# A nanobody against a Listeria bacteriocin immunity protein

The nanobody covered a surface of helices and an adjoining loop on the bacteriocin immunity protein of Listeria weihenstephanensis, where aromatic side chains lay among lysines and other polar residues.

Target sequence: MEQGSKQLVHELYNSLEQPDMKEVKDALLKVYAKLKDEDSKDNIALIGPLVKFIYFTAFAQKLHFNEEQNKLIGKLSDIGKTAHPEGLLRPSIRPF

Starting nanobody, the first running best: QVQLVESGGGLVQAGGSLRLSCTASGRTSGIYNMAWFRQAPGKERDRVSAISLRFGFTWYHDSVKGRFTISRDNAKNTVYLQMNSLKPEDTAVYYCAATTSIGSLRPEYFDYWGQGTQVTVSS

A model of the two together, with the target as the first chain:
């Protein structure tokens, strides 16, 4: 299985060394504390709003994410889109 | 390989309105933000407005807040700038731009640019 949402949040948090990333880091930490080790409907439901917050904050505060950070956020964005509450008809994570 | 085509510019009297359109074609699936910039004679290109294509967040330069509205029609891959209460200082070439980067609205992060459309506001 590819990286889960908890590992991706952890990696993104650790990559944010720029001083203007405090609000994004705070949100990542809050969500990380709620994520279970295995991806679930509950994890995916947290990831969608987190990604929306990251996009909004970057837009409003004109933050710049480097290539690695953009890639991690993109993977989280894909995970946040995959939720169907019941009866998943497609894989809930992207292999790439 | 995204092409951006602006339209809707022209000459208008102060207090008037114009609506600019920007249609994207080609491989548009990787675009995160679209924006309008403008460049007046003898000035640097400046940010006017931007829209997040996924979530619909909008941003406006303080000089245009309340007068300009950015919007998107996802079915047509088109972004609009409705410009109301136009002033002579709004005179500029208006450029549509698109980025594949999440976040910053700085010009160096916009990968695709239109050729521009002239807006002239007379007193």
């Amino acid at each position: 299985m590819e990286q889960g949402s908890k590992q991706l949040v952890h990696e993104l948090y650790n990559s944010l060394e720029q001083p203007d990333m405090k609000e994004v880091k705070d949100a990542l930490l809050k969500v990380y504390a709620k994520l279970k080790d295995e991806d679930s409907k509950d994890n995916i439901a947290l990831i969608g709003p987190l990604v929306k917050f990251i996009y909004f904050t970057a837009f409003a505060q004109k933050l710049h994410f480097n290539e690695e950070q953009n890639k991690l956020i993109g993977k989280l964005s894909d995970i946040g889109k995959t939720a169907h509450p019941e009866g998943l008809l497609r894989p809930s994570i992207r292999p790439f | 390989q995204v092409q951006l085509v602006e339209s809707g510019g022209g000459l208008v009297q102060a207090g008037g309105s114009l609506r600019l359109s920007c249609t994207a074609s080609g491989r548009t699936s990787g675009i995160y933000n679209m924006a309008w910039f403008r460049q007046a004679p003898g000035k640097e290109r400046d940010r006017v407005s931007a829209i997040s294509l996924r979530f619909g967040f909008t941003w406006y330069h303080d000089s245009v807040k309340g007068r300009f509205t950015i919007s998107r029609d996802n079915a047509k891959n088109t972004v609009y700038l409705q410009m109301n209460s136009l002033k002579p200082e709004d005179t500029a070439v208006y450029y549509c731009a698109a980025t594949t980067s999440i976040g910053s609205l700085r010009p160096e992060y916009f990968d695709y640019w239109g050729q521009g459309t002239q807006v002239t506001v007379s007193s």

All structures and binding effects here were inferred by computation, not observed. Numbering runs sequentially along each chain, not by an antibody scheme. Every change was made in the binder.

## 1. N33->P + I51->T + R54->S

Binder N33 rested against target F59, which I51 only grazed. R54 hydrogen-bonded to target S77 and lay against target K81. The predicted call was that binding went down, and the mutant was dropped. No reliable pose emerged. Serine's shorter reach may have mattered, but the changes could not be separated.

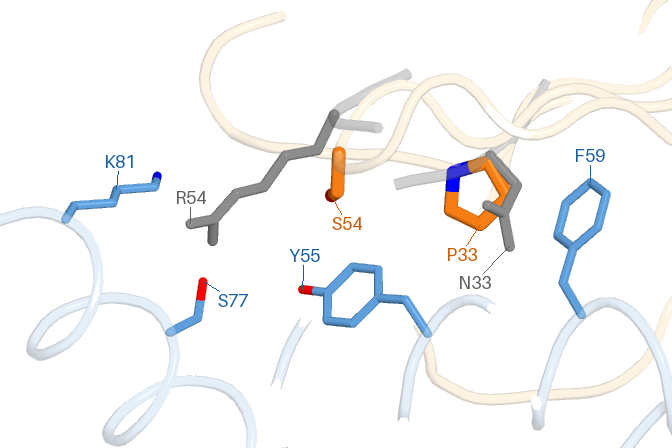
R54->S and N33->P overlaid on the earlier pose near target Y55, F59, S77 and K81, with old side chains gray, new ones orange and target residues blue. Dashes in these pictures mark polar contacts in a single prediction; the description keeps to bonds found in a majority of the models.

## 2. A50->M + S52->V + W59->Y

All three CDR2 residues met target F59, and W59 also reached target K62. This mutant was annotated as lowering predicted affinity and was discarded. Its placement was uncertain; resizing several side chains around one ring may have spoiled the fit.

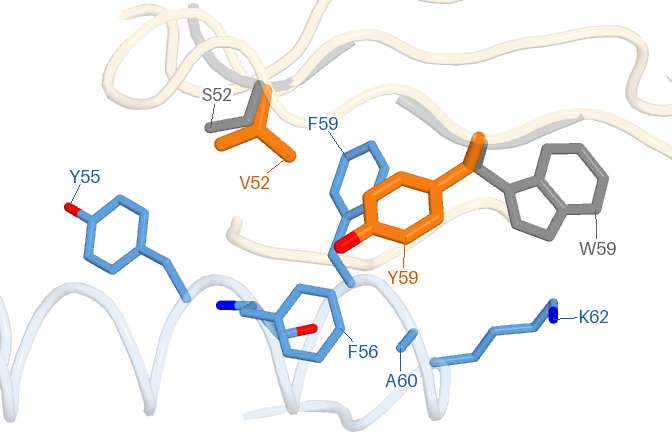
W59->Y and S52->V overlaid on the earlier pose near target Y55, F59 and K62.

## 3. F57->L + S101->G + L105->G

Binder F57 spanned target K52, Y55, F56 and F59. S101 brushed target N70, and L105 leaned on target F59. The prediction flagged an affinity loss, so none was kept. No dependable complex appeared, perhaps because nonpolar cover was removed while the glycines loosened CDR3.

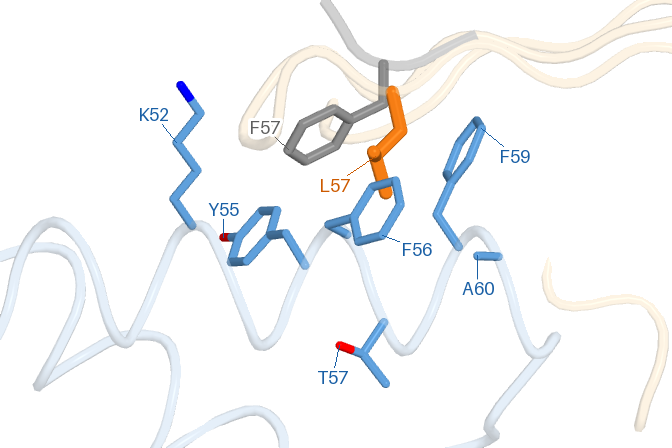
F57->L overlaid on the earlier pose near target K52, Y55, F56 and F59.

## 4. F55->E + F57->L + T100->S

Binder F55 lay against target V51, K52 and Y55, beside F57 on the aromatic patch. T100 had no lasting contact. The mutant showed a predicted loss in affinity relative to the running best and was set aside. Its pose was unresolved. Removing both rings and placing a charge on a largely nonpolar surface were plausible costs.

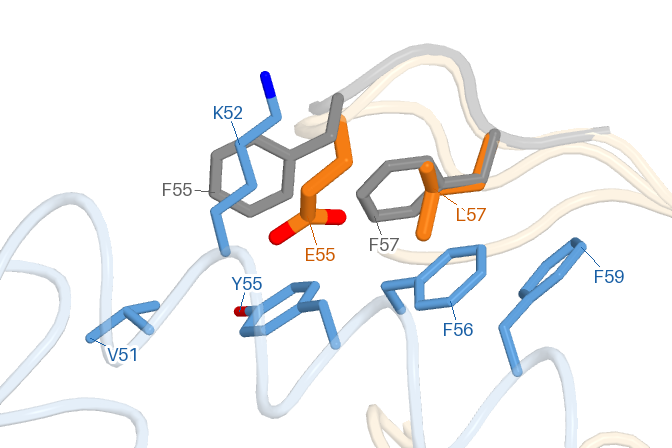
F57->L and F55->E overlaid on the earlier pose near target V51, K52, Y55 and F59.

## 5. R54->Y

Binder R54 bonded to target S77 but also held a positive charge near target K81. The computed call was weaker binding, and arginine stayed. Tyrosine yielded no trustworthy pose. Arginine's flexible reach and hydrogen bond may have outweighed the charge repulsion.

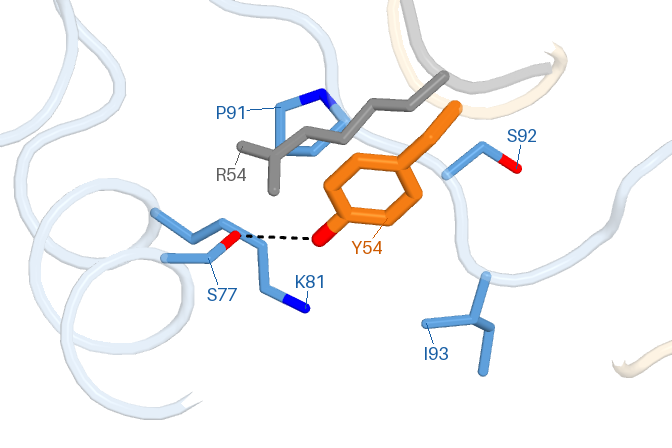
R54->Y near target S77 and K81.

## 6. Y32->E + I51->L + R54->S

Binder Y32 touched target Y55, I51 skimmed target F59, and R54 reached target S77 and K81. The combination was marked as affinity-lowering in the prediction and was dropped. It could not be placed reliably. Losing R54 was again a suspect, as was losing the CDR1 ring.

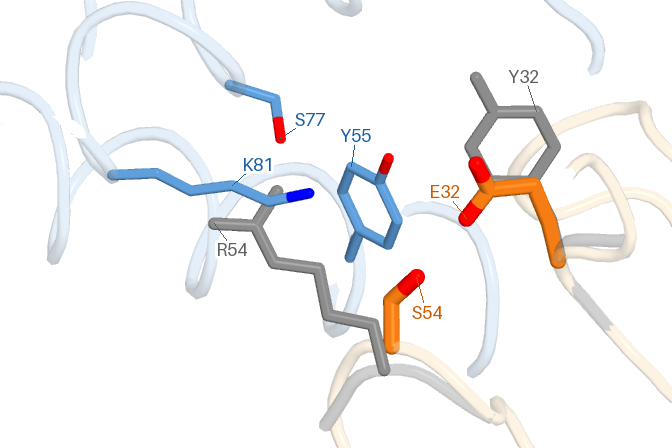
R54->S and Y32->E overlaid on the earlier pose near target Y55, S77 and K81.

## 7. F55->Y + S104->G + R106->L

Binder F55 covered target V51, K52 and Y55. S104 made a backbone-to-backbone hydrogen bond with target L63 and touched target H64, while R106 had no steady partner. An expected loss of affinity was flagged, and the running best stood. The pose was uncertain. Glycine could still make that backbone bond, but its flexibility may have unsettled the loop.

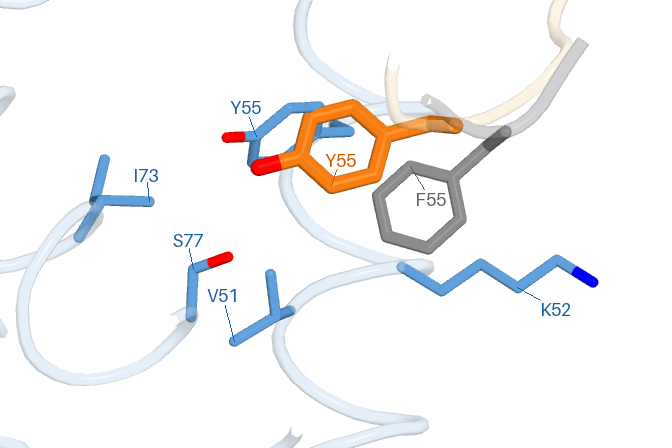
F55->Y overlaid on the earlier pose near target V51, K52 and Y55.

## 8. G103->M

Binder G103, in CDR3, lightly touched target A58 and L63. With methionine, modelled affinity fell below the running best, so glycine remained. No convincing complex formed. The position may have lacked room for a side chain, or needed a backbone shape that glycine adopts easily.

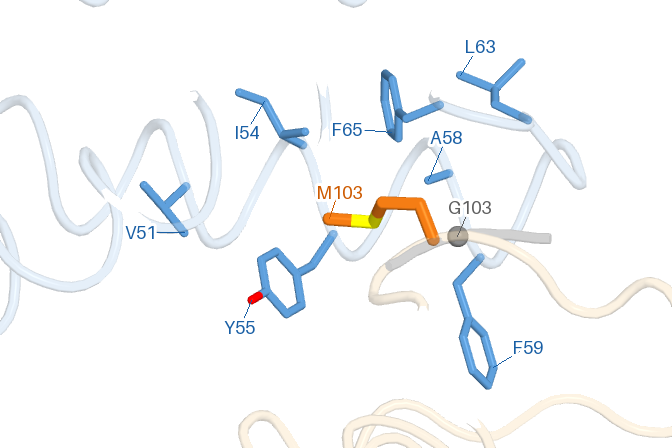
G103->M near target A58, F59, L63 and F65.

## 9. Y32->F + N33->G + I51->S

Binder Y32 met target Y55, and N33 met target F59, with I51 at its fringe. Binding was predicted to go down, and the mutant was discarded. Its position was unresolved. Each change removed atoms, possibly thinning the contact or the support beneath the loops.

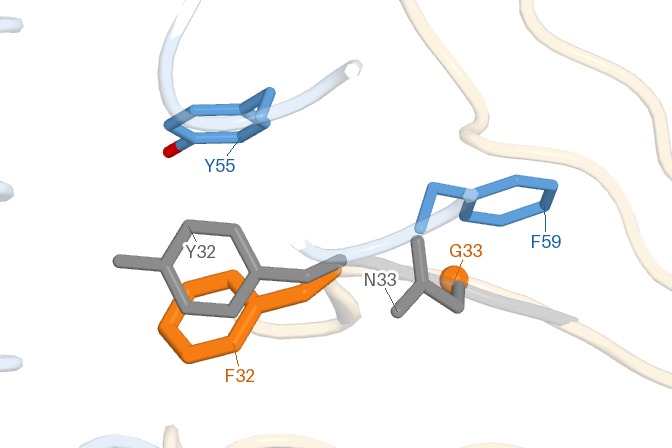
Y32->F and N33->G overlaid on the earlier pose near target Y55 and F59.

## 10. F55->I

The ring of binder F55 rested on target V51, K52 and Y55. Isoleucine was annotated as reducing computed affinity and was not kept. No firm pose emerged. Hydrophobicity alone seemed insufficient, and the patch may have preferred phenylalanine's flat, wholly nonpolar ring.

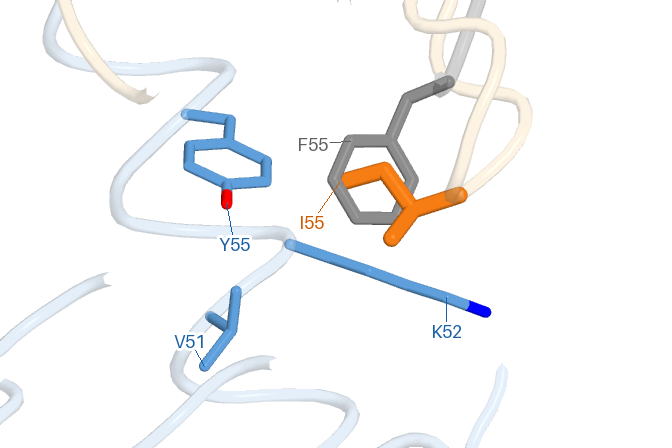
F55->I near target V51, K52 and Y55.

## 11. Y109->Q

Binder Y109, late in CDR3, lay against target H64. The change was flagged as making little difference to predicted affinity, and tyrosine was retained. Glutamine still touched target H64 and added a hydrogen bond to it, which perhaps offset the lost ring.

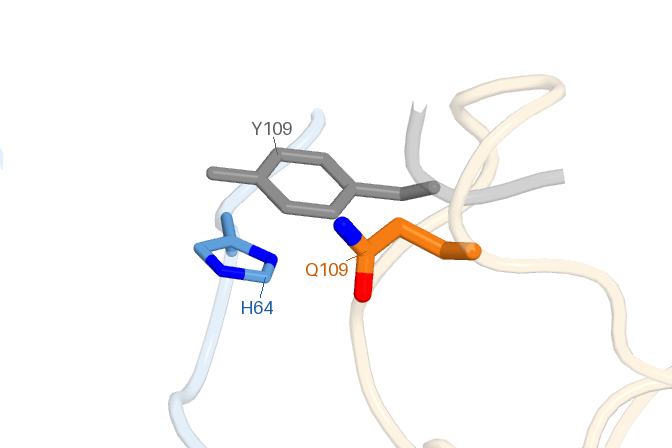
Y109->Q beside target H64.

## 12. N33->R + R54->P + S101->T

Binder N33 contacted target F59, R54 engaged target S77 and K81, and S101 grazed target N70. The mutant showed a large predicted loss against the running best and was dropped. No credible pose remained. Proline could not replace arginine's hydrogen bond, and R33 may have crowded target F59.

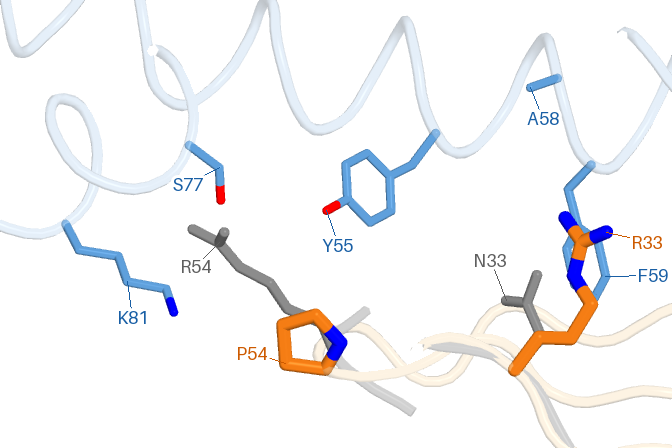
R54->P and N33->R overlaid on the earlier pose near target Y55, F59, S77 and K81.

## 13. F57->L + L105->G + Y109->E

Binder F57 covered the aromatic patch, L105 touched target F59, and Y109 touched target H64. The call was for lower predicted binding, so the starting design stayed. Placement was again uncertain. Mutant 3 shared the first two changes, pointing tentatively to lost cover around target F59.

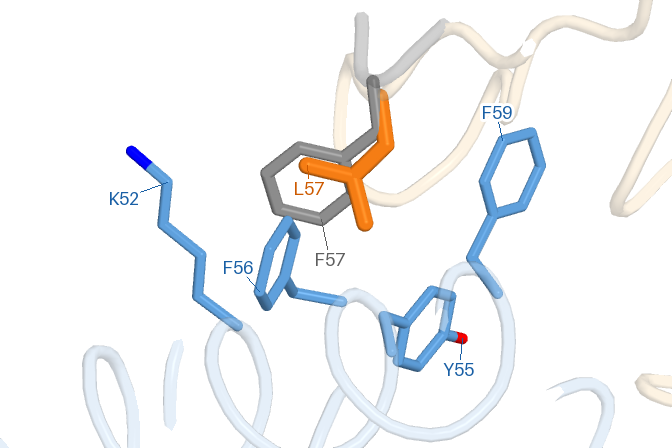
F57->L overlaid on the earlier pose near target K52, Y55, F56 and F59.

## 14. S52->E + T58->R + S104->H

Binder S52 met target F59, and T58 only skimmed it. S104 held target L63 through the backbone and touched target H64. This mutant was annotated as enhancing predicted affinity and became the running best.

E52 reached both target Y55 and F59, while R58 remained marginal. H104 lay against target L63 and H64 without the backbone bond. Elsewhere, binder R54 gained contact with target Y55, and binder W59 lost target K62. Wider coverage of target Y55 may have helped, but no single change could be credited.

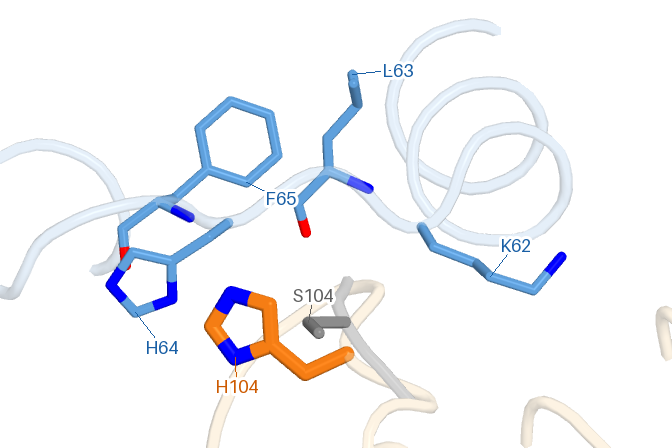
S104->H near target K62, L63, H64 and F65.

## 15. G103->R

Binder G103 now brushed target A58, F59, K62 and L63. The prediction flagged a large affinity loss, and glycine was kept. The complex could not be modelled reliably. As with methionine, a long side chain probably did not fit this close approach.

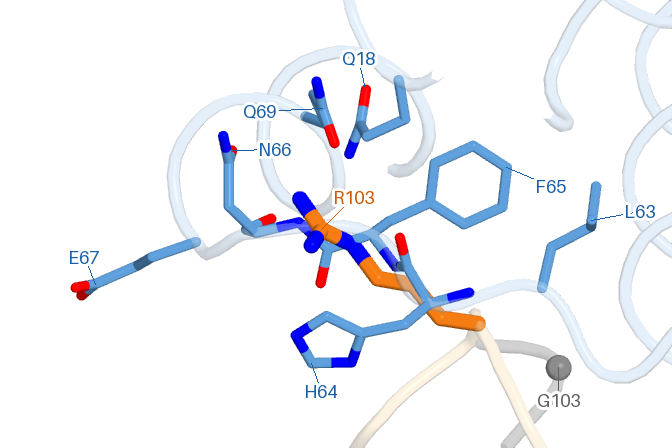
G103->R overlaid on the earlier pose near target L63, H64 and F65.

## 16. E52->I

Binder E52 lay against target Y55 and F59. After this change, computed affinity fell far below the running best, so glutamate stayed. No dependable pose appeared. Serine and glutamate had both been accommodated, whereas isoleucine, like valine in mutant 2, is nonpolar and branches near the backbone. Either property may have suited the site poorly.

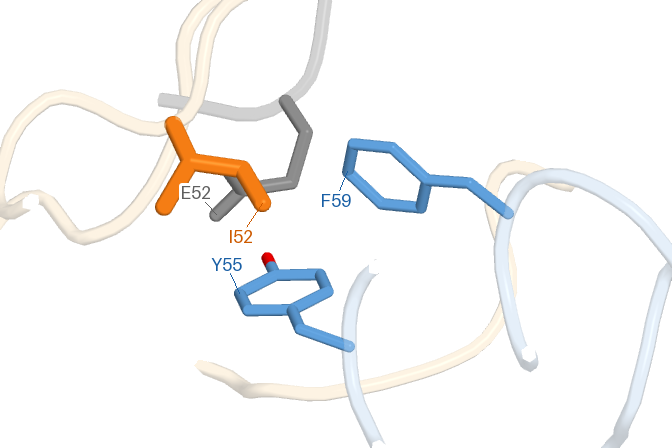
E52->I near target Y55 and F59.

## 17. F57->L

Binder F57 still spanned target K52, Y55, F56 and F59. The predicted call was that binding went down, and phenylalanine remained. Leucine gave no settled pose, probably because it could not match the ring's breadth. This isolated a change that may also have hurt mutants 3, 4 and 13.

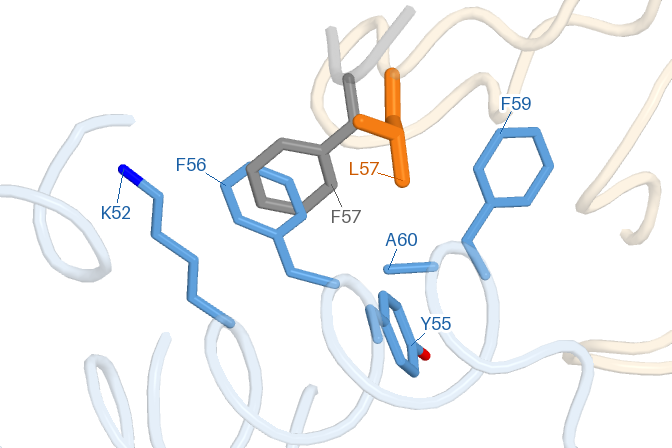
F57->L near target K52, Y55, F56 and F59.

## 18. H104->S

Binder H104 rested against target L63 and H64. Returning to serine was annotated as greatly enhancing predicted affinity, and this became the running best. S104 recovered the backbone bond with target L63 and also hydrogen-bonded to target H64, while binder F55 lost contact with target V51. The small side chain probably let the backbones meet. Histidine therefore appeared to have held mutant 14 back.

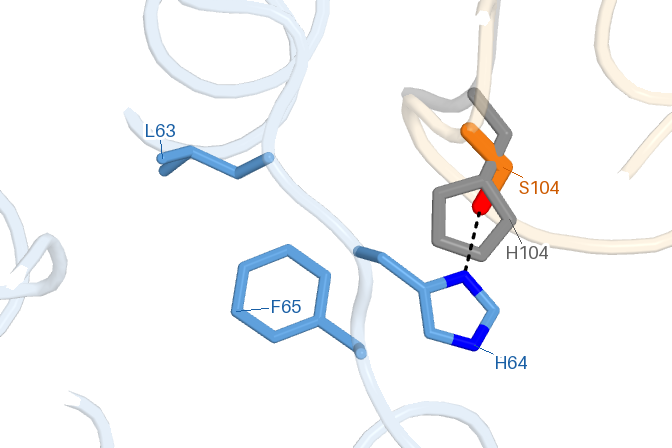
H104->S near target L63, H64 and F65.

## What this target wants from a binder

The best design was mutant 18, carrying S52->E + T58->R relative to the start. Its predicted binding was far better, with moderate confidence in the interface. Neither change was made alone, so the credit belonged to the pair.

Final nanobody: QVQLVESGGGLVQAGGSLRLSCTASGRTSGIYNMAWFRQAPGKERDRVSAIELRFGFRWYHDSVKGRFTISRDNAKNTVYLQMNSLKPEDTAVYYCAATTSIGSLRPEYFDYWGQGTQVTVSS

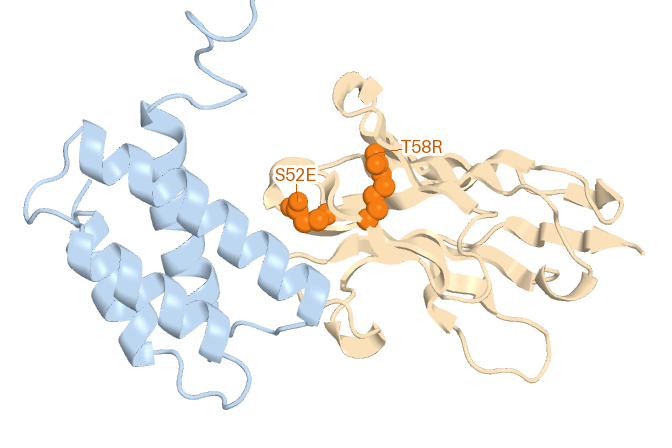
The whole final complex, with the target pale blue, the binder pale orange and side chains differing from the start as orange spheres.

The predictions favored broad cover of target Y55 and F59. This meant phenylalanines at binder 55 and 57, and glutamate at 52 accompanied by arginine at 58. Binder Y32, A50, W59 and L105 completed that cover, though none was changed alone. Arginine was favored at binder 54, reaching target S77 despite the nearby target K81.

In CDR3, the predictions favored glycine at 103 and serine at 104, bonded to target L63 and H64. The unvaried binder I102 met target Y55, F65, N70 and I73, and position 109 accepted tyrosine or glutamine. The changes to avoid were aliphatic replacements for the CDR2 phenylalanines, isoleucine at 52, loss of R54, and bulky side chains at 103 or 104.